Student: What surface does this antibody Fv cover on its target, the ribonuclease P protein component from a Tissierellia bacterium?

The target sequence is: MTSLKRNYEFQRAYSRGRSALTKYFVLYVVKTRKSQNHVGFTVSKKVGNAVVRNRIRRRLKEAFRSIPITACCYDIVIVARSRAKTVNYTTLRTTMEKELGRLIR

The starting heavy chain (HC) and light chain (LC) are: VH: EVQLVESGGGLIQPGGSLRLSCAASGLTVSTYDMHWVRQAPGKGLEWVSVLQDSGPTDYADSVKGRFTISRNNSKNTLYLQMNSLRAEDTAIYYCARSIHGTFDSWGQGTLVTVSS VL: DIQMTQSPSSVSASVGDRVTITCRASQGIYAAVAWYQQKPGKAPQLLIYAAKNLQSGVPPRFSGSGSGTDFTLTITSLQPEDFASYYCQQTFDMDRPTFGGGTKVEIK

Tutor: It covers a stretch of strands bearing Tyr28 and Val79, with helix residue Tyr14 nearby, and a basic patch formed by Lys23, Arg81 and Arg83. Residues labelled HC or LC are the binder's, numbered sequentially along each chain, and the others are the target's. All structures and effects here are computed, with none measured by experiment.

Student: What does LC p.Phe92Leu do?

Tutor: In CDR-L3, LC Phe92 rests against Val79 and Arg81, and its backbone hydrogen-bonds to Arg81. The change is predicted to weaken binding. Leucine only grazes Arg81, though LC Met94 gains contact there. The smaller side chain probably cannot cover what the ring does.

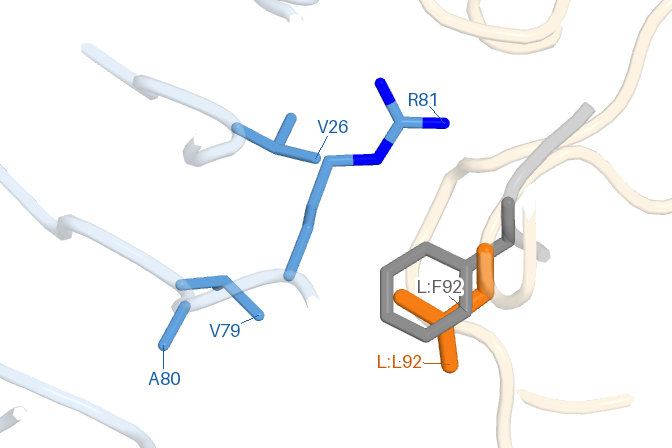
LC p.Phe92Leu near Val79 and Arg81, with the old side chain gray, the new one orange and target residues blue. Only one of the repeated predictions is pictured each time, with dashes for its possible hydrogen bonds; a bond that most other predictions lack is treated as absent in the text.

Student: And HC p.Gln52Ile?

Tutor: HC Gln52, in CDR-H2, lies against Arg83. Isoleucine here is predicted to weaken binding sharply. It still touches Arg83, so the contacts don't explain the loss, although a branched, nonpolar residue may suit this charged patch poorly.

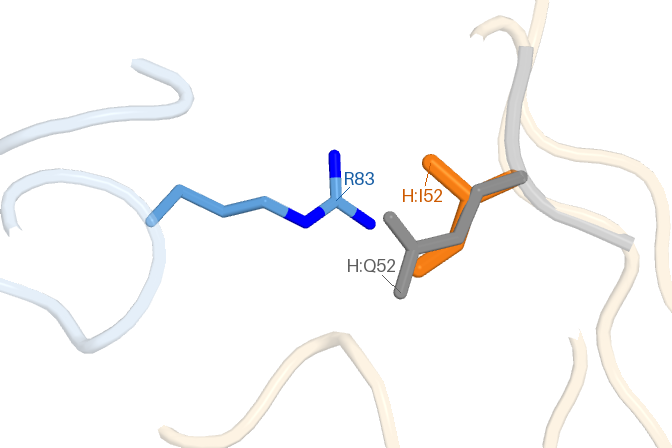
HC p.Gln52Ile beside Arg83.

Student: What if LC p.Phe92Glu replaces the ring that meets Val79 and Arg81?

Tutor: Predicted binding stays about the same. Glutamate only brushes Ser44 and Arg81, and LC Met94 leaves Arg83. However, LC Lys52 gains hydrogen bonds to the backbone of Arg16 and Gly17, and LC Ser67 meets Ser15. These gains, perhaps with an acid's attraction to a basic surface, may offset the missing ring.

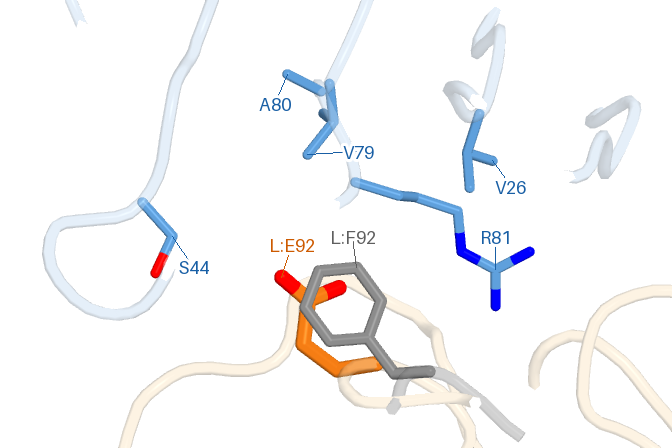
LC p.Phe92Glu with Ser44, Val79 and Arg81.

Student: How does HC p.Asp33Gln fare?

Tutor: HC Asp33, in CDR-H1, forms a salt bridge with Arg83. The change is predicted to weaken binding greatly. No reliable bound arrangement emerges, so new contacts can't be described, but losing the negative charge is a plausible cause.

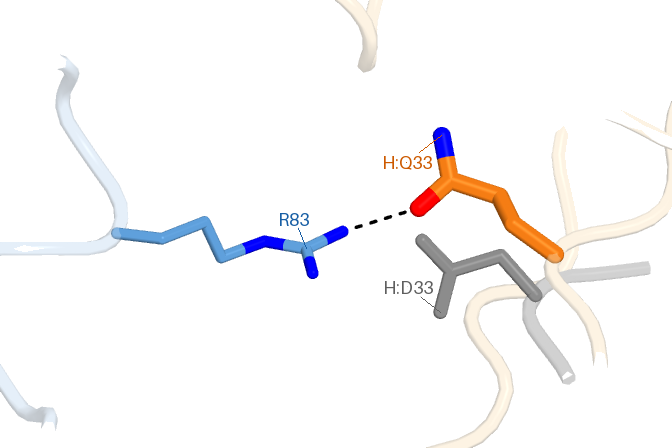
HC p.Asp33Gln and target residue Arg83.

Student: What about LC p.Phe92Trp, again at the ring beside Val79 and Arg81?

Tutor: This is predicted to strengthen binding, and the variant becomes the parent sequence. Tryptophan keeps the packing and backbone hydrogen bond with Arg81, and lies against Val26 in place of Val79. HC His100 also gains a hydrogen bond to the Lys23 backbone. The broader ring probably spans the valine and the long arginine side chain well.

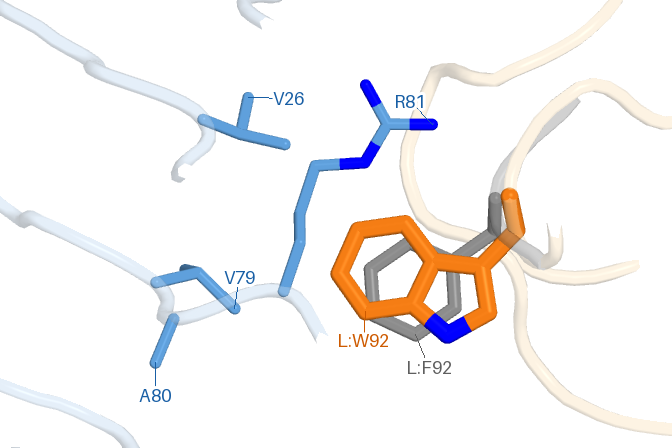
LC p.Phe92Trp among Val26, Val79 and Arg81.

Student: Suppose HC p.Asp33Tyr comes with LC p.Met94Leu?

Tutor: In this parent, HC Asp33 pairs with both Lys23 and Arg83, and LC Met94 in CDR-L3 leans on the same residues. Together the changes are predicted to weaken binding severely, and the modelled placement is too uncertain to read. Removing the acid may contribute, but the effects can't be separated.

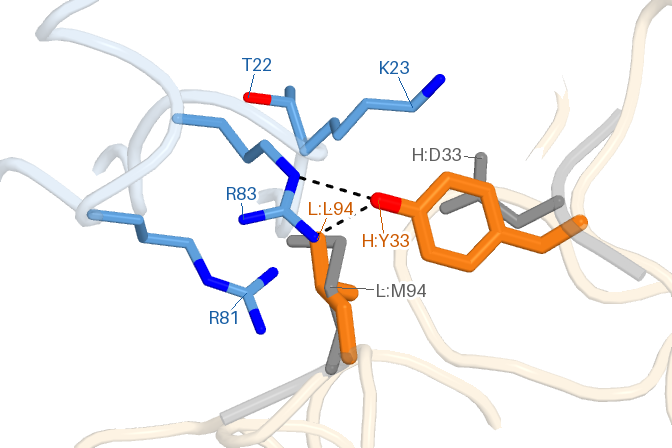
HC p.Asp33Tyr and LC p.Met94Leu with Lys23, Arg81 and Arg83.

Student: What happens with HC p.His100Ala?

Tutor: HC His100, in CDR-H3, touches Leu21 and Thr22 and hydrogen-bonds to the Lys23 backbone, while its own backbone bonds to Arg81. Alanine is predicted to strengthen binding and is carried forward. It retains only the Thr22 contact and the Arg81 bond. Fewer contacts don't explain a gain, but a small residue may let the loop settle more comfortably.

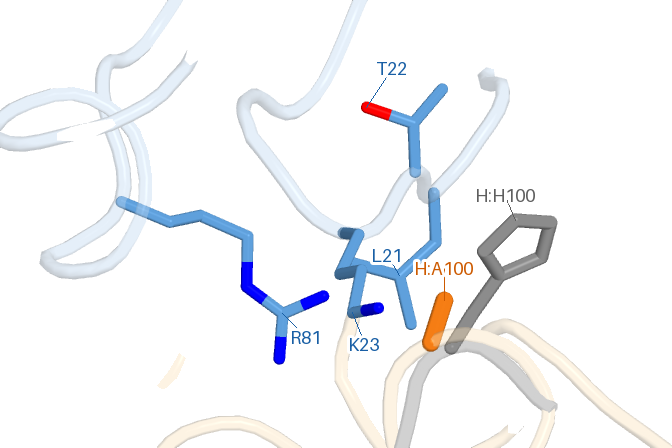
HC p.His100Ala near Leu21, Thr22, Lys23 and Arg81.

Student: And LC p.Ala31Val together with LC p.Met94Gln?

Tutor: LC Ala31, in CDR-L1, hydrogen-bonds to Tyr28 through its backbone, and LC Met94 now lies along Lys23, Arg81 and Arg83. The pair is predicted to strengthen binding, so both join the parent sequence. Valine makes only glancing contact with Ser19, Leu21, Val26 and Tyr28. Glutamine keeps methionine's contacts and adds a hydrogen bond to the Lys23 backbone, while framework residue LC Ser67 gains one to the Tyr14 backbone. A slender polar side chain plausibly suits the basic patch, though neither change can take the credit alone.

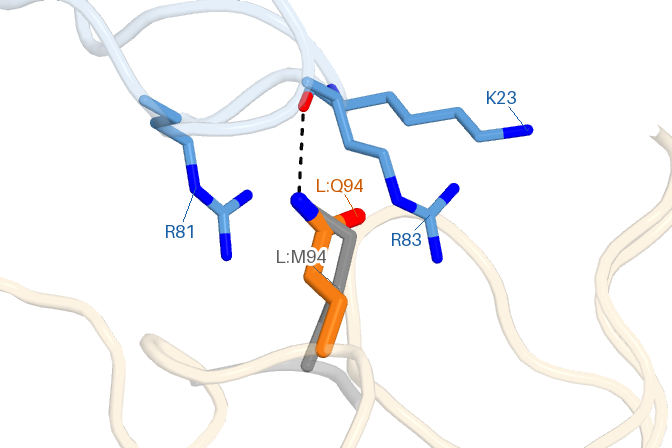
LC p.Met94Gln with Lys23, Arg81 and Arg83.

Student: What follows from HC p.Asp33Gly with LC p.Gln27Thr?

Tutor: HC Asp33 bridges to Lys23 and Arg83, and LC Gln27 in CDR-L1 hydrogen-bonds to Lys46. This variant is predicted to weaken binding. Neither new residue holds a steady contact. HC Gln52 trades packing for a hydrogen bond with Arg83, and HC Ala100 picks up Lys23 as LC Gln94 stops lying against it. The lost salt bridges are a likely cause, though the other change may contribute.

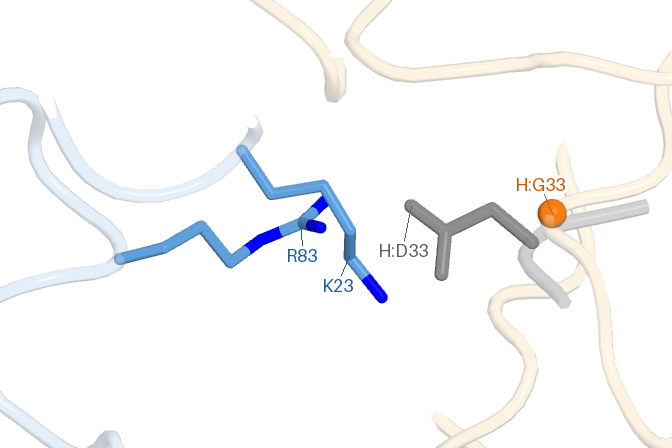
HC p.Asp33Gly with Lys23 and Arg83.

Student: Does LC p.Thr91Ala matter?

Tutor: LC Thr91, in CDR-L3, hydrogen-bonds to Arg81 through its backbone. Predicted binding is essentially unchanged, and threonine stays. Alanine preserves the bond, which presumably needs no hydroxyl, and HC Ala100 gains contact with Leu21.

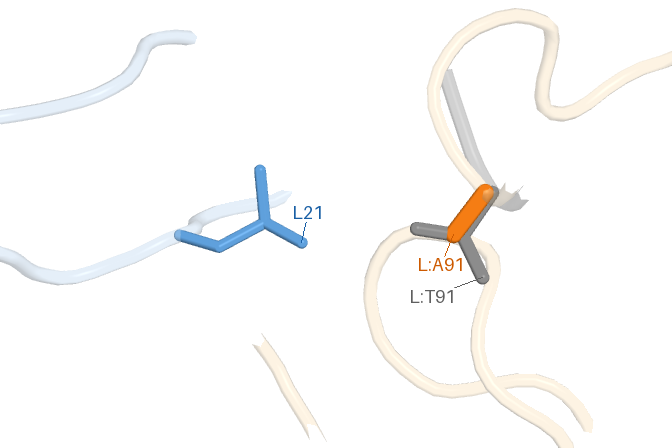
LC p.Thr91Ala with target residue Leu21.

Student: How about HC p.Asp33Glu, at the salt bridges to Lys23 and Arg83?

Tutor: It makes little difference to predicted binding, so the parent keeps aspartate. Glutamate forms the same bridges and also rests against Lys23. Since glutamine fares so differently, charge appears to matter more here than length.

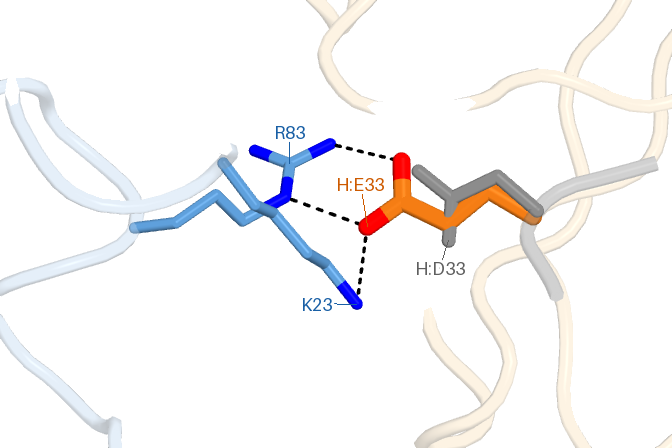
HC p.Asp33Glu beside Lys23 and Arg83.

Student: And HC p.Asp33Tyr combined with HC p.Asp53Glu?

Tutor: HC Asp33 pairs with Lys23 and Arg83, and HC Asp53 in CDR-H2 with Lys23. The combination is predicted to weaken binding. Tyrosine lies against Arg83, and the glutamate bridges to Arg83 instead of Lys23. HC Ala100 shifts from Thr22 to Lys23, while HC Gln52 and LC Gln94 lose their packing against Arg83 and Lys23 respectively. Leaving Lys23 without these acidic partners may be the cost.

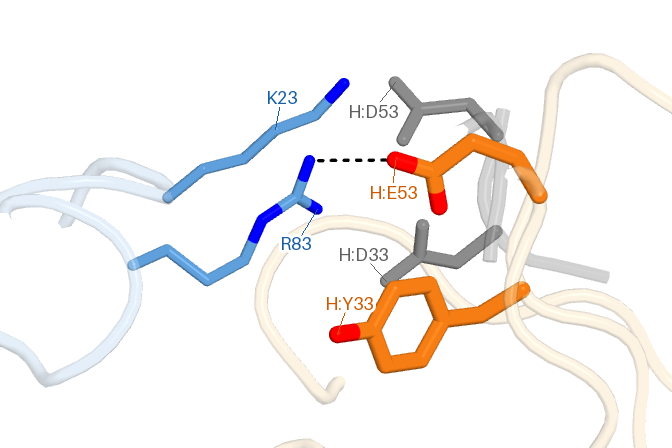
HC p.Asp33Tyr and HC p.Asp53Glu with Lys23 and Arg83.

Student: What do HC p.Ala100Phe and LC p.Gln94Phe do together?

Tutor: HC Ala100 touches Thr22 and bonds to Arg81 through its backbone. LC Gln94 lies along Lys23, Arg81 and Arg83, hydrogen-bonding to the Lys23 backbone. The two rings are predicted to weaken binding substantially. HC Phe100 meets Thr22 and Lys23, and LC Phe94 meets the arginines, but those hydrogen bonds vanish, as does the bridge from HC Asp33 to Lys23. New contacts of LC Val31 with Tyr28 and LC Trp92 with Val79 evidently don't compensate. Either ring, or both, may crowd the patch.

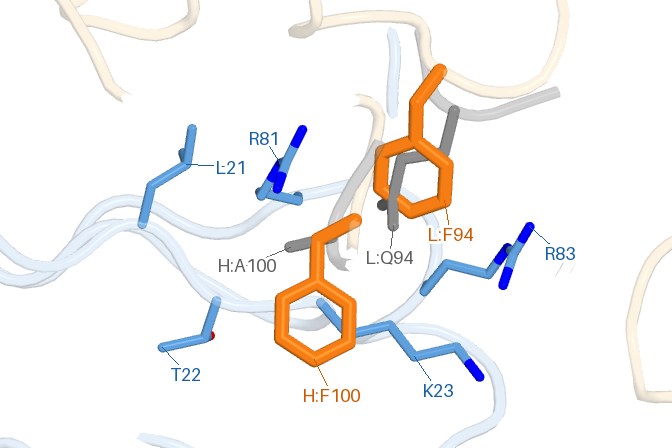
HC p.Ala100Phe and LC p.Gln94Phe around Thr22, Lys23, Arg81 and Arg83.

Student: What about LC p.Gln94Trp alone, replacing the glutamine among Lys23, Arg81 and Arg83?

Tutor: That is predicted to weaken binding. Tryptophan hydrogen-bonds to Ser82 and touches Arg83, but gives up Lys23 and Arg81. HC Asp53 gains a bridge to Arg83, yet LC Asp95 and HC Gln52 lose their hold on that arginine, and HC Asp33 loses Lys23. The bulk seems to disturb the surrounding charge pairs.

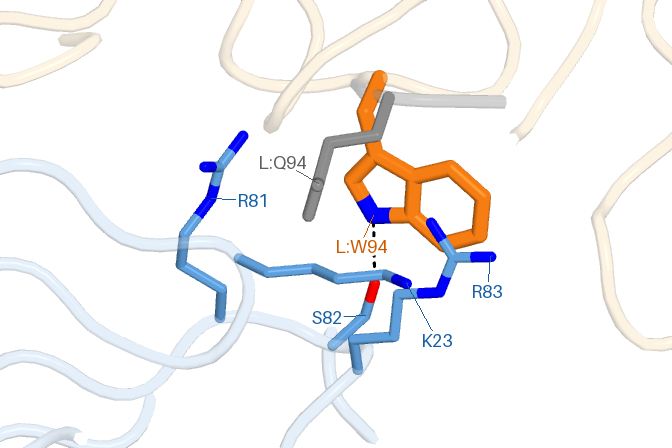
LC p.Gln94Trp with Lys23, Arg81, Ser82 and Arg83.

Student: And LC p.Lys52Gly?

Tutor: LC Lys52, in CDR-L2, just skims Gly17. Binding is predicted to hold roughly level, and the change isn't kept. Glycine has no lasting contact, and LC Ser67 loses its bond to Tyr14, suggesting that this edge contributes little in the current parent.

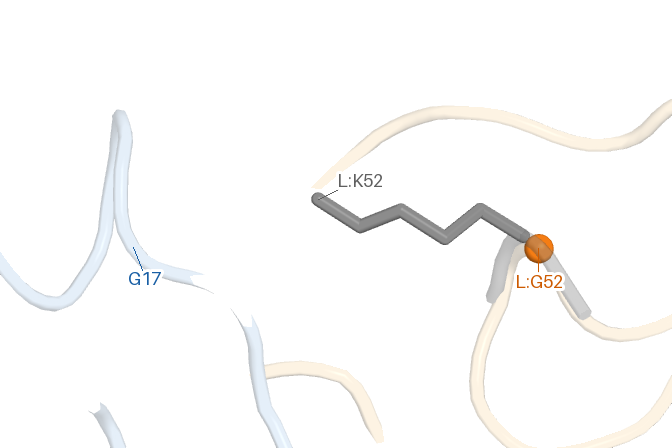
LC p.Lys52Gly near Gly17.

Student: What comes of HC p.Ala100Ser with LC p.Gln27Leu?

Tutor: HC Ala100 contacts Thr22 and Arg81, and LC Gln27 hydrogen-bonds to Lys46. No real shift in binding is predicted, so the parent stands. Serine keeps alanine's contacts and adds a hydrogen bond to the Lys23 backbone, while leucine hardly reaches Lys46. The gain and loss may cancel, or both may be minor.

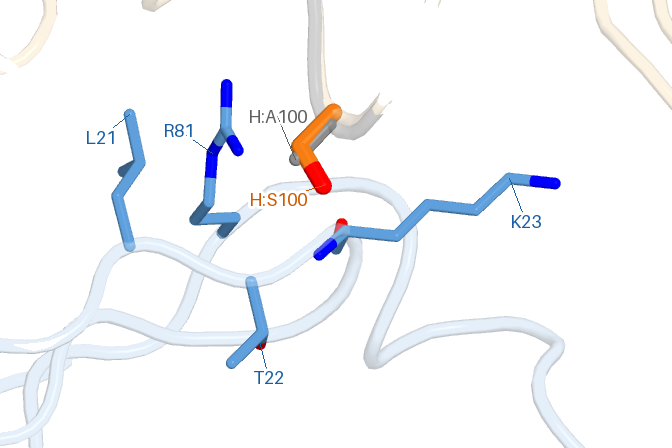
HC p.Ala100Ser with Thr22, Lys23 and Arg81.

Student: How does LC p.Thr91Arg affect things?

Tutor: The threonine's contact is its backbone bond to Arg81. Arginine is predicted to weaken binding by a wide margin. That bond survives, but the new positive charge sits close to Arg83, and LC Trp92 loses its own bond to Arg81 while gaining contact with Val79. Repulsion and bulk are likely reasons, given that alanine is tolerated.

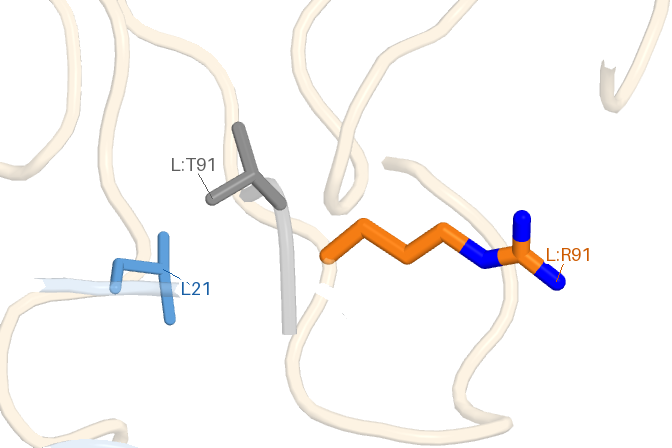
LC p.Thr91Arg with target residue Leu21.

Student: And LC p.Asp95Glu?

Tutor: LC Asp95, in CDR-L3, forms a salt bridge with Arg83. Predicted binding is much the same, and aspartate remains. Glutamate makes the same bridge, so either acid seems to serve.

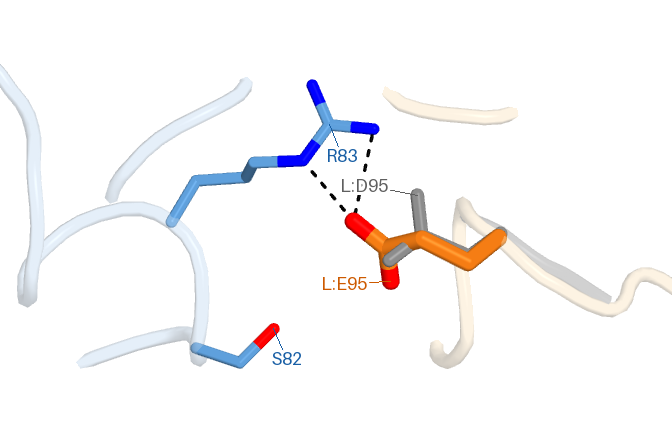
LC p.Asp95Glu near Ser82 and Arg83.

Student: Which design is best overall?

Tutor: It is the one carrying HC p.His100Ala, LC p.Ala31Val, LC p.Phe92Trp and LC p.Met94Gln. Its interface is modelled with confidence, and it is predicted to bind far more strongly than the starting design.

Its sequence is: VH: EVQLVESGGGLIQPGGSLRLSCAASGLTVSTYDMHWVRQAPGKGLEWVSVLQDSGPTDYADSVKGRFTISRNNSKNTLYLQMNSLRAEDTAIYYCARSIAGTFDSWGQGTLVTVSS VL: DIQMTQSPSSVSASVGDRVTITCRASQGIYVAVAWYQQKPGKAPQLLIYAAKNLQSGVPPRFSGSGSGTDFTLTITSLQPEDFASYYCQQTWDQDRPTFGGGTKVEIK

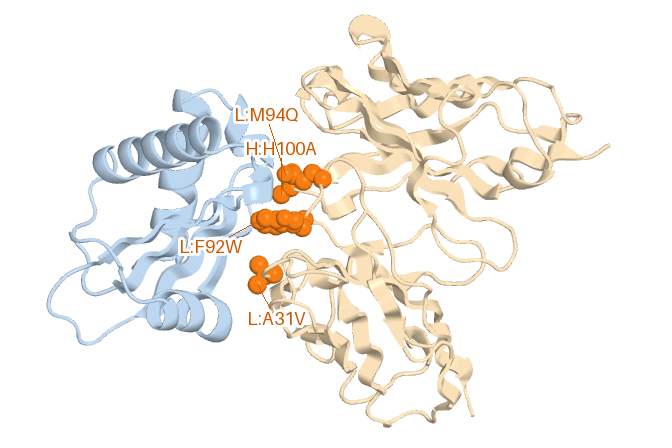
The whole final complex, with the target pale blue, the binder pale orange and side chains that differ from the start as orange spheres.

Student: So what does this target want from a binder?

Tutor: The predictions favor acids facing Lys23 and Arg83, supplied by HC Asp33, HC Asp53 and LC Asp95, with glutamate also acceptable at HC 33 and LC 95. Beside them, they favor glutamine at HC 52 and a slender side chain such as glutamine at LC 94, which arrives together with LC Val31.

Arg81 is held by backbone hydrogen bonds from HC 100, LC 91 and LC 92. Small residues suit HC 100 and LC 91, while tryptophan does best at LC 92, against Val26 and Arg81. LC Tyr30 covers Tyr14, Tyr28 and Val79, and LC Ala32 and LC Ala50 cover Leu21, though no variant tests those positions.

The predictions argue against removing the charge at HC 33, using isoleucine at HC 52 or leucine at LC 92, crowding LC 94 with a large ring, and bringing a positive charge near Arg83.